# Mutating a minibinder against a Clostridium DUF6906 family protein

The target was a DUF6906 family protein from Clostridium.

Target sequence: MLFNKLLELHGELTHKEYELLLKVAKDDIEFGKSLGIEYTDNKILNVINNTVNVIKRLDINQLKNLNEEQKKFLMNEGLDPREFLLERVTAESYVFYNIHTKVLWNFRK

Starting binder sequence: SYTAEEALEILQEKIRRYQEELQSGPSPRRARVLRARIRRLIRGARIVSIVEAVLDPDEAAAVRDMIVRRVQ

Computed backbone of the complex, before any changes:
Amino acid sequence: MLFNKLLELHGELTHKEYELLLKVAKDDIEFGKSLGIEYTDNKILNVINNTVNVIKRLDINQLKNLNEEQKKFLMNEGLDPREFLLERVTAESYVFYNIHTKVLWNFRK
Amino acid sequence: SYTAEEALEILQEKIRRYQEELQSGPSPRRARVLRARIRRLIRGARIVSIVEAVLDPDEAAAVRDMIVRRVQ
């Protein structure tokens, strides 16, 4: 069941979308495990389906992956860089998109 | 009780208000407090999202209510 769903999604999503799906779903499952959640195949499928819905709402071509300086900045603020994509950099700010909250974040450097 | 959408909206509104204060140029100490509050709200929103996917509806609702109560 899980394998067949992933095979379907690999055919339905672009390569970039599928790579993001795997990354985000894995990170969410690891986070849930840290909270004490025990995962069945059905729970994993629910995480995957929710992640697909988030990815389809993103315009991934307008959002960028973080460089190491930006990851370090977020880690210094106590945030998980894996949750964020870059919308833009200004002279004074990073503007990050959080995939779970779906909100742009303006952080002064 | 709150739906997941209502809970996320409440958390996002709180985040927006702290972001606006952060943009106003507060003292370094106040800025640190605001960033800590935003981090806590982001973590809460992530918890709401994941429990919706993986917990029974009553358990997810209890978690949502706890998270929203903490921020109000």
């Amino acid at each position: 069941m899980l394998f067949n769903k992933l095979l379907e999604l690999h055919g339905e999503l672009t390569h970039k979308e599928y790579e993001l799906l795997l990354k985000v779903a894995k990170d969410d499952i690891e986070f849930g495990k840290s909270l004490g959640i025990e995962y069945t195949d059905n729970k994993i499928l629910n995480v995957i389906n929710n992640t697909v819905n988030v990815i389809k709402r993103l315009d991934i071509n307008q959002l960028k992956n973080l460089n190491e300086e930006q990851k370090k900045f977020l880690m210094n603020e106590g945030l998980d860089p894996r949750e964020f994509l870059l919308e833009r950099v200004t002279a004074e700010s990073y503007v990050f998109y959080n995939i779970h909250t779906k909100v742009l974040w303006n952080f002064r450097k | 009780s709150y739906t997941a959408e209502e809970a996320l909206e409440i958390l996002q509104e709180k985040i927006r208000r702290y972001q606006e204060e952060l943009q106003s140029g507060p003292s370094p100490r106040r800025a640190r407090v605001l960033r800590a509050r935003i981090r806590r709200l982001i973590r809460g929103a992530r918890i709401v999202s994941i429990v919706e996917a993986v917990l029974d509806p009553d358990e997810a609702a209890a978690v949502r209510d706890m998270i929203v109560r903490r921020v109000q």

All structures and outcomes described here were predicted computationally, and none was measured in an experiment.

## Round 1: I15->Q + I47->A + L55->F

The I15->Q + I47->A + L55->F variant was predicted to bind far more tightly than the starting design, and became the current lead. In binder helix 1, Q15 kept the isoleucine's packing against target W105 and added a hydrogen bond to the backbone of target N106. In helix 2, I47 had rested on target F31, whereas alanine only grazed F31 and L35. In a binder loop, F55 met target I37 and K43, where leucine had found no steady partner.

Binder Q19 and E20 also engaged target R108, while binder V54 left target Y39. Because the mutations arrived together, none could be given individual credit.

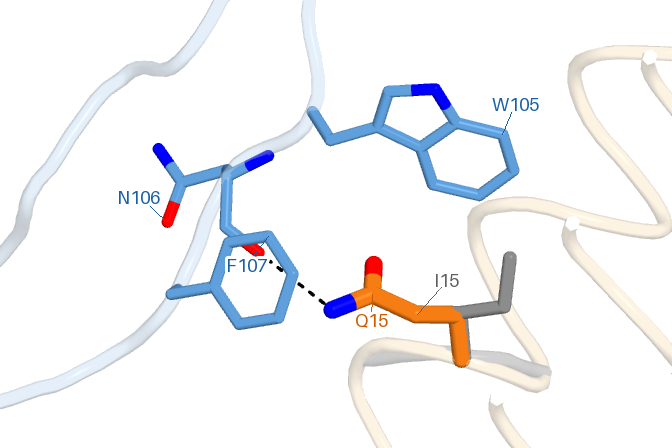
I15->Q near target W105, N106 and F107, with the old binder laid onto the new pose, the old side chain gray, the new one orange and target residues blue. In every panel, a dashed line is a polar contact in that particular model; the discussion ignores those that don't recur across predictions.

## Round 2: I42->R

Given I42->R, the variant was expected to fall far short of the current lead in binding, and was discarded. In helix 2, I42 had lain against target L79 and W105. Arginine instead formed a salt bridge with target E83, the pose shifted, and binder Q12, Q15 and Q19 lost their hydrogen bonds to the target backbone. A charged group apparently suited this hydrophobic patch poorly.

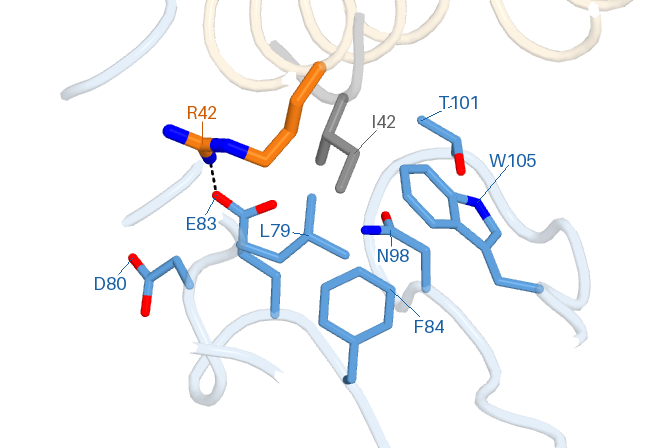
I42->R among target L79, E83, F84 and W105.

## Round 3: A7->V

In comparison to the current lead, the binder carrying A7->V showed a gain in predicted affinity, and the mutation was carried forward. Neither alanine nor valine at this helix 1 position made steady contact with the target, and binder F55 lost its packing against target K43. The contacts did not explain the improvement.

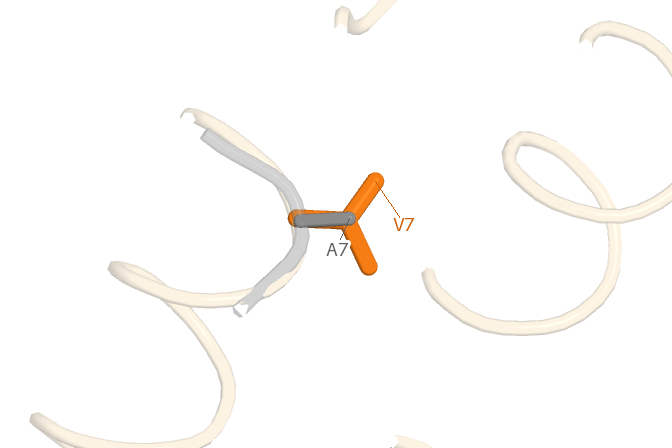
A7->V, with no target residue close enough to be drawn.

## Round 4: I42->M

With I42->M, the modelled complex seemed about as tightly bound as before, so the current lead stood. Methionine preserved the contacts with target L79 and W105 and extended to F84 and F107, although binder R46 lost its salt bridge to target D28 and binder S49 left target T101. Set beside the arginine result, this suggested that hydrophobic character mattered more here than exact shape.

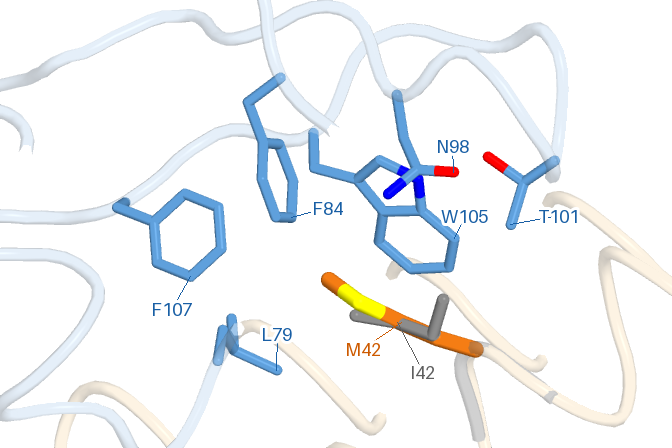
I42->M among target L79, F84, W105 and F107.

## Round 5: R39->Q

The R39->Q variant was predicted to bind about as tightly as the current lead, and was not retained. Both side chains reached from helix 2 to hydrogen bond with the backbone of target G78, and binder Q23 gained a bond to the backbone of target R108. A neutral amide appeared to serve as well as the charged arginine.

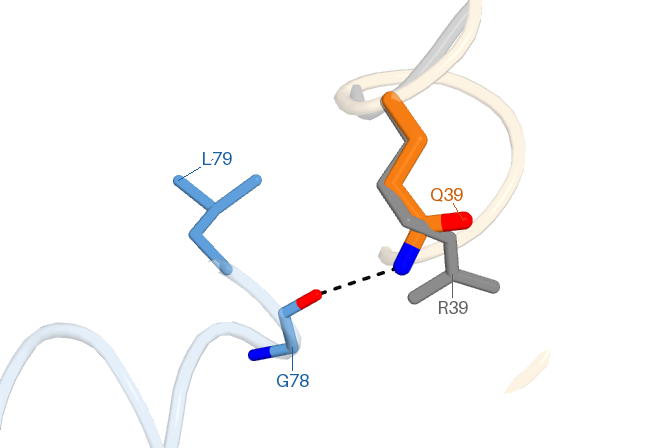
R39->Q beside target G78 and L79.

## Round 6: F55->S

Given F55->S, the variant was expected to roughly equal the current lead in binding, and phenylalanine stayed. The ring had packed against target I37, which serine only brushed. Meanwhile, binder helix 1 traded contacts with target E77 for others with N106 and R108. The aromatic loop residue thus seemed dispensable, though that exchange may have offset its loss.

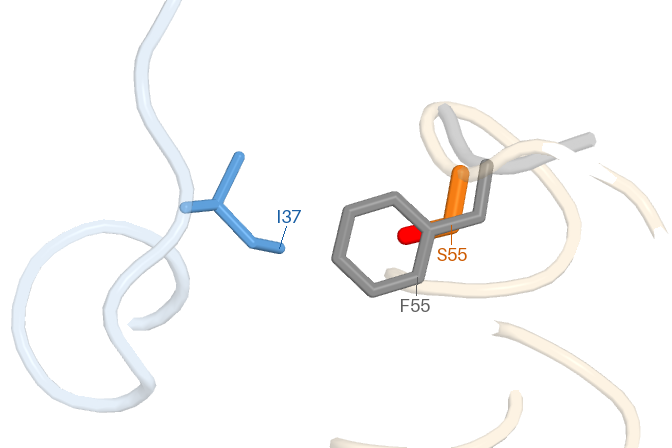
F55->S beside target I37.

## Round 7: V54->Y

Relative to the current lead, the binder carrying V54->Y showed a large loss of predicted affinity and was dropped. At the end of helix 2, valine had fitted against target I37 and K43. Tyrosine gave up those partners and lay against target V47 instead. Its ring was probably too bulky for the space that the compact valine had filled.

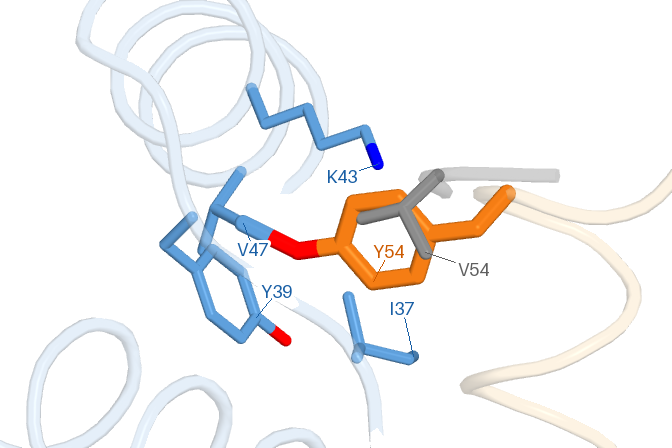
V54->Y among target I37, Y39, K43 and V47.

## Round 8: R46->K

With R46->K, the computed complex seemed about as tightly bound, leaving the current lead in place. In helix 2, arginine had formed a hydrogen bond to the backbone of target D27 and a salt bridge with D28. Lysine lost these but still packed against target F31 and H100, and also reached T101. The polar links looked replaceable, although a new salt bridge between binder R35 and target E77 may have compensated.

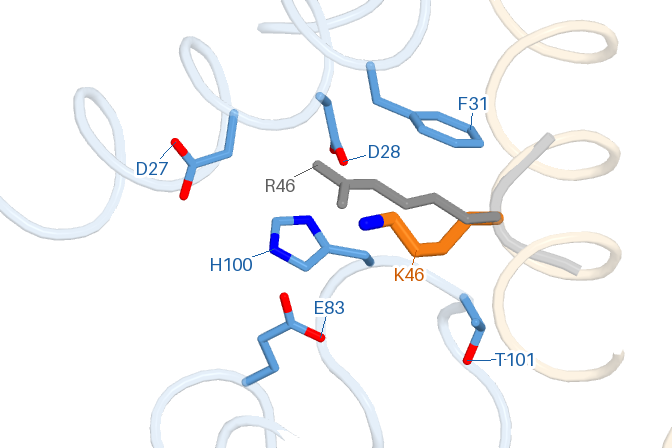
R46->K near target D27, D28, F31, H100 and T101.

## Round 9: R35->E

The R35->E variant was modelled as binding about as tightly as the current lead, and was not adopted. Glutamate at this helix 2 site lost the arginine's hydrogen bond to the backbone of target N76 but stayed against target E77, while binder R16 picked up target N106. Tolerance of a charge reversal beside an acidic residue suggested that charge mattered little here.

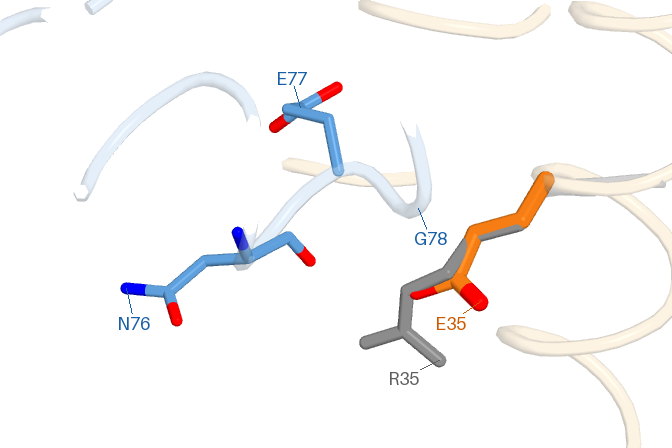
R35->E beside target N76, E77 and G78.

## Round 10: Q15->V

Given Q15->V, the variant was expected to come out roughly level with the current lead in binding, and glutamine was kept. The valine side chain could not hydrogen bond to the backbone of target N106, but it maintained contact with target W105 and added F107. Extra nonpolar packing may have made up for the bond, which by itself seemed an unlikely explanation for the gain in round 1.

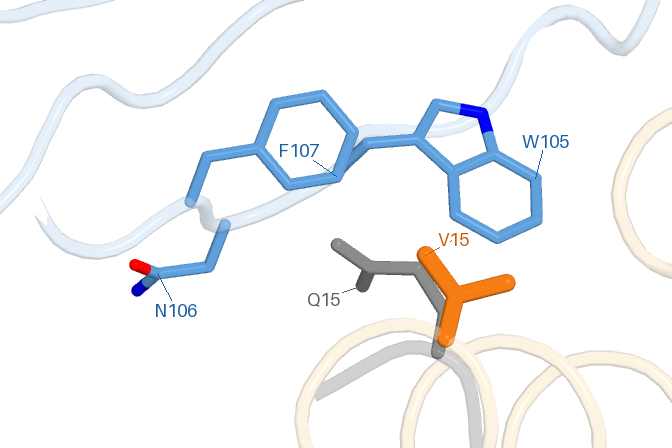
Q15->V beside target W105, N106 and F107.

## Round 11: A45->G + R46->L + I50->V

Compared with the current lead, the binder carrying A45->G + R46->L + I50->V showed a steep loss of computed affinity and was set aside. Along helix 2, A45 had touched target T101 and W105, R46 had engaged target D27, D28, F31 and H100, and I50 had rested on target D28. The pose shifted, and none of the replacements held a steady contact. Smaller side chains, together with glycine's tendency to weaken helices, may have undermined this face, but the effects could not be separated.

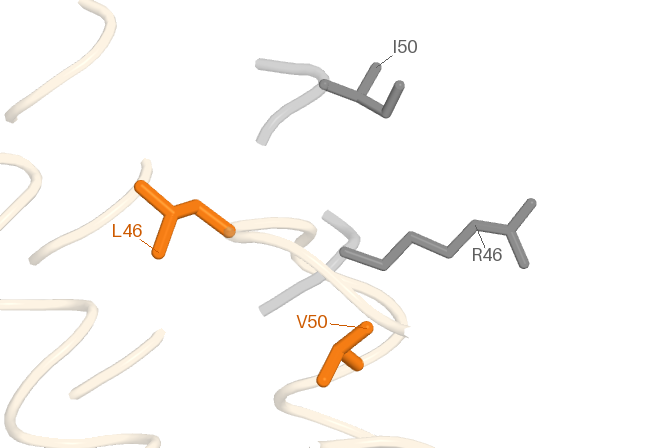
R46->L + I50->V, with the old binder laid onto the new pose and no target residue close enough to be drawn.

## Round 12: L22->V + I38->P + I50->L

With L22->V + I38->P + I50->L, the predicted complex seemed far more loosely bound, and the current lead was unchanged. Previously, binder L22 had packed against target E77, I38 had skimmed target E77 and L79, and I50 had met target D28. The variant could not be placed reliably on the target, so its contacts were unknown. Proline, which lacks a backbone amide hydrogen, might have disrupted helix 2, but it was not tested alone.

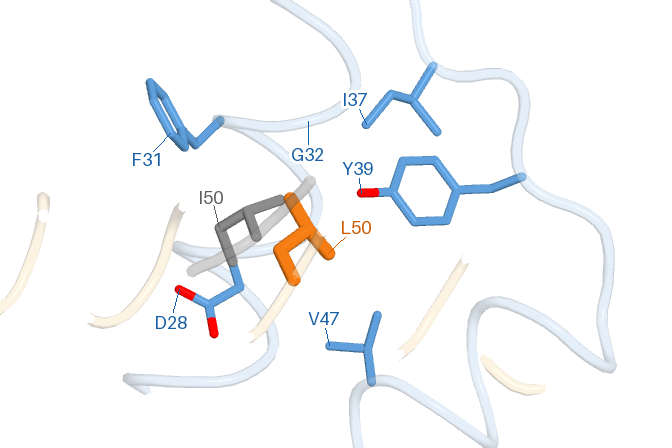
I50->L near target D28, F31, I37 and V47.

## Round 13: L11->A + R46->M + I50->V

The L11->A + R46->M + I50->V variant was predicted to bind much less tightly than the current lead, and went no further. Position 11 in binder helix 1 only grazed target W105 in either form. Binder M46 stayed against target F31 and H100 without the polar links to D27 and D28, while V50 moved from target D28 to F31, which binder R43 no longer touched.

Lysine had shed the same polar links without evident cost, so their loss alone seemed insufficient to explain the result. The shorter side chains at binder positions 11 and 50 may also have contributed.

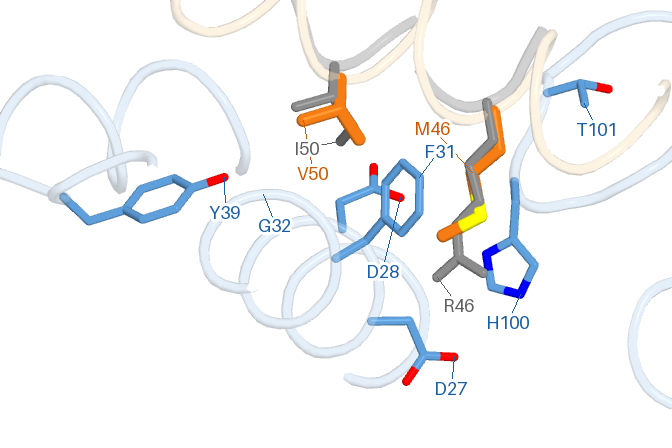
R46->M + I50->V near target D27, D28, F31 and H100.

## Round 14: Q23->M

Given Q23->M, the variant was expected to roughly match the current lead in binding, and was not taken forward. In helix 1, glutamine's hydrogen bond to target E77 gave way to methionine packing against target R108 and K109. Binder Q19 and L22 also left E77, while binder R35 and R39 formed new polar links to it. These exchanges appeared to balance out.

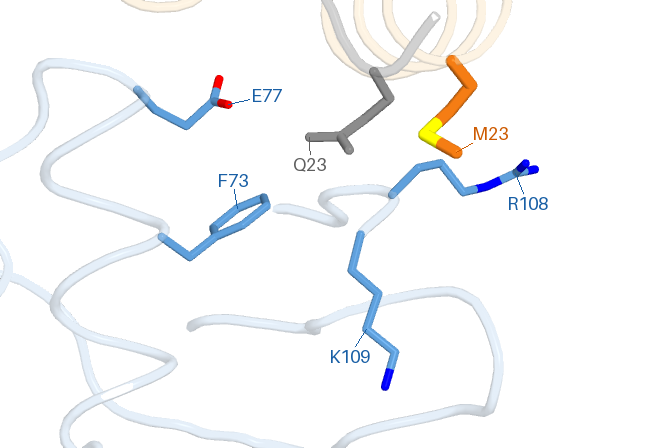
Q23->M among target F73, E77, R108 and K109.

## Round 15: R46->H

Against the current lead, the binder carrying R46->H showed essentially no change in predicted affinity, so arginine remained. Histidine lost the bond to the backbone of target D27, replaced the D28 salt bridge with a hydrogen bond, and kept the packing against target F31 and H100. As with lysine, a polar side chain able to lie against these rings seemed sufficient.

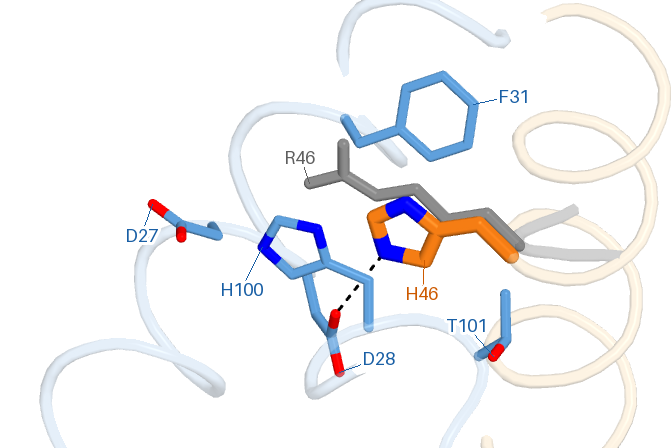
R46->H near target D27, D28, F31 and H100.

## Round 16: R35->N + I50->T + A53->S

With R35->N + I50->T + A53->S, the modelled complex seemed more loosely bound, and the current lead was retained. Binder N35 stayed against target E77 but lost the bond to N76, and T50 shifted from target D28 to F31. Late in helix 2, the backbone of A53 had hydrogen bonded to target N46, whereas serine only brushed target N46, V47 and N50. Since binder position 35 had tolerated glutamate, added polarity at 50 or 53 was the likelier cause, though neither was isolated.

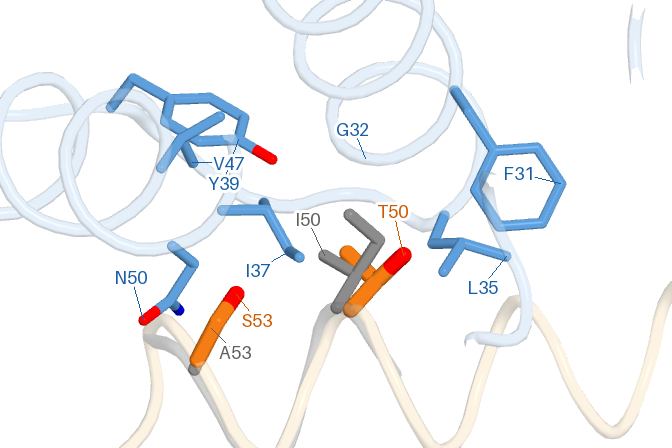
I50->T + A53->S near target F31, I37, V47 and N50.

## Round 17: L11->M + L22->K + F55->Y

The L11->M + L22->K + F55->Y variant was predicted to bind far less tightly than the current lead, and was discarded. Binder M11 lost leucine's faint contact with target W105, K22 replaced packing against target E77 with a salt bridge, and Y55 remained on target I37. Binder Y18 gained a hydrogen bond to target E77 as Q19 and Q23 withdrew from it. These mixed changes did not readily explain so large a decline or single out one mutation.

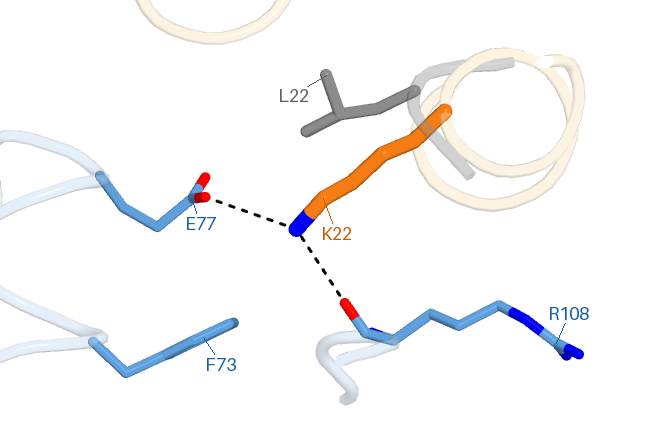
L22->K near target F73, E77 and R108, with the old binder laid onto the new pose.

## The final design and what the target favored

The best design was the lead from round 3, carrying A7->V + I15->Q + I47->A + L55->F. It was predicted to bind far better than the starting design, through a confidently modelled interface.

Final binder sequence: SYTAEEVLEILQEKQRRYQEELQSGPSPRRARVLRARIRRLIRGARAVSIVEAVFDPDEAAAVRDMIVRRVQ

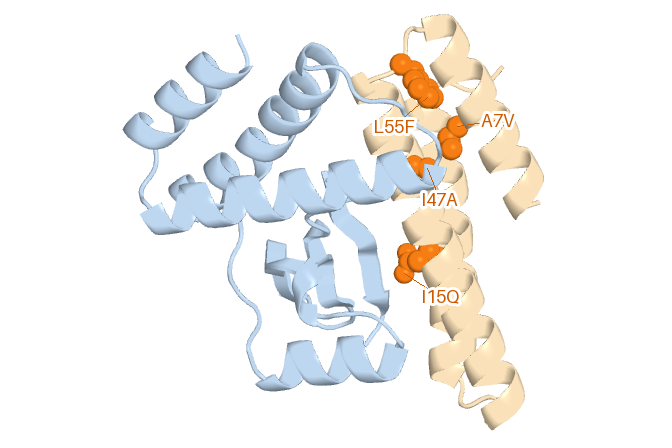
The whole final complex, with the target pale blue, the binder pale orange and the side chains that differ from the start as orange spheres.

The predictions favored a binder whose helix 2 supplied well-fitted nonpolar packing: isoleucine or methionine at position 42 against target L79 and W105, and a compact valine at 54 against target I37 and K43. Binder position 46 accepted arginine, lysine or histidine against target F31 and H100. Keeping binder A45, I50 and A53 also appeared preferable, although these were changed only alongside other mutations.

On helix 1, binder Q12, Q15 and Q19 hydrogen bonded to the target backbone at L104, N106 and R108, though valine served comparably at 15 while still packing against target W105. Binder positions 23, 35, 39 and 55 each tolerated quite different chemistry, and valine was favored over alanine at 7 without any steady target contact.

The predictions most clearly disfavored arginine at binder position 42 and tyrosine at 54, which argued against charge at the former and bulk at the latter. Less directly, they cautioned against introducing glycine or proline into helix 2, and against changing binder L11 or L22. New salt bridges did not rescue variants that had given up established packing to form them.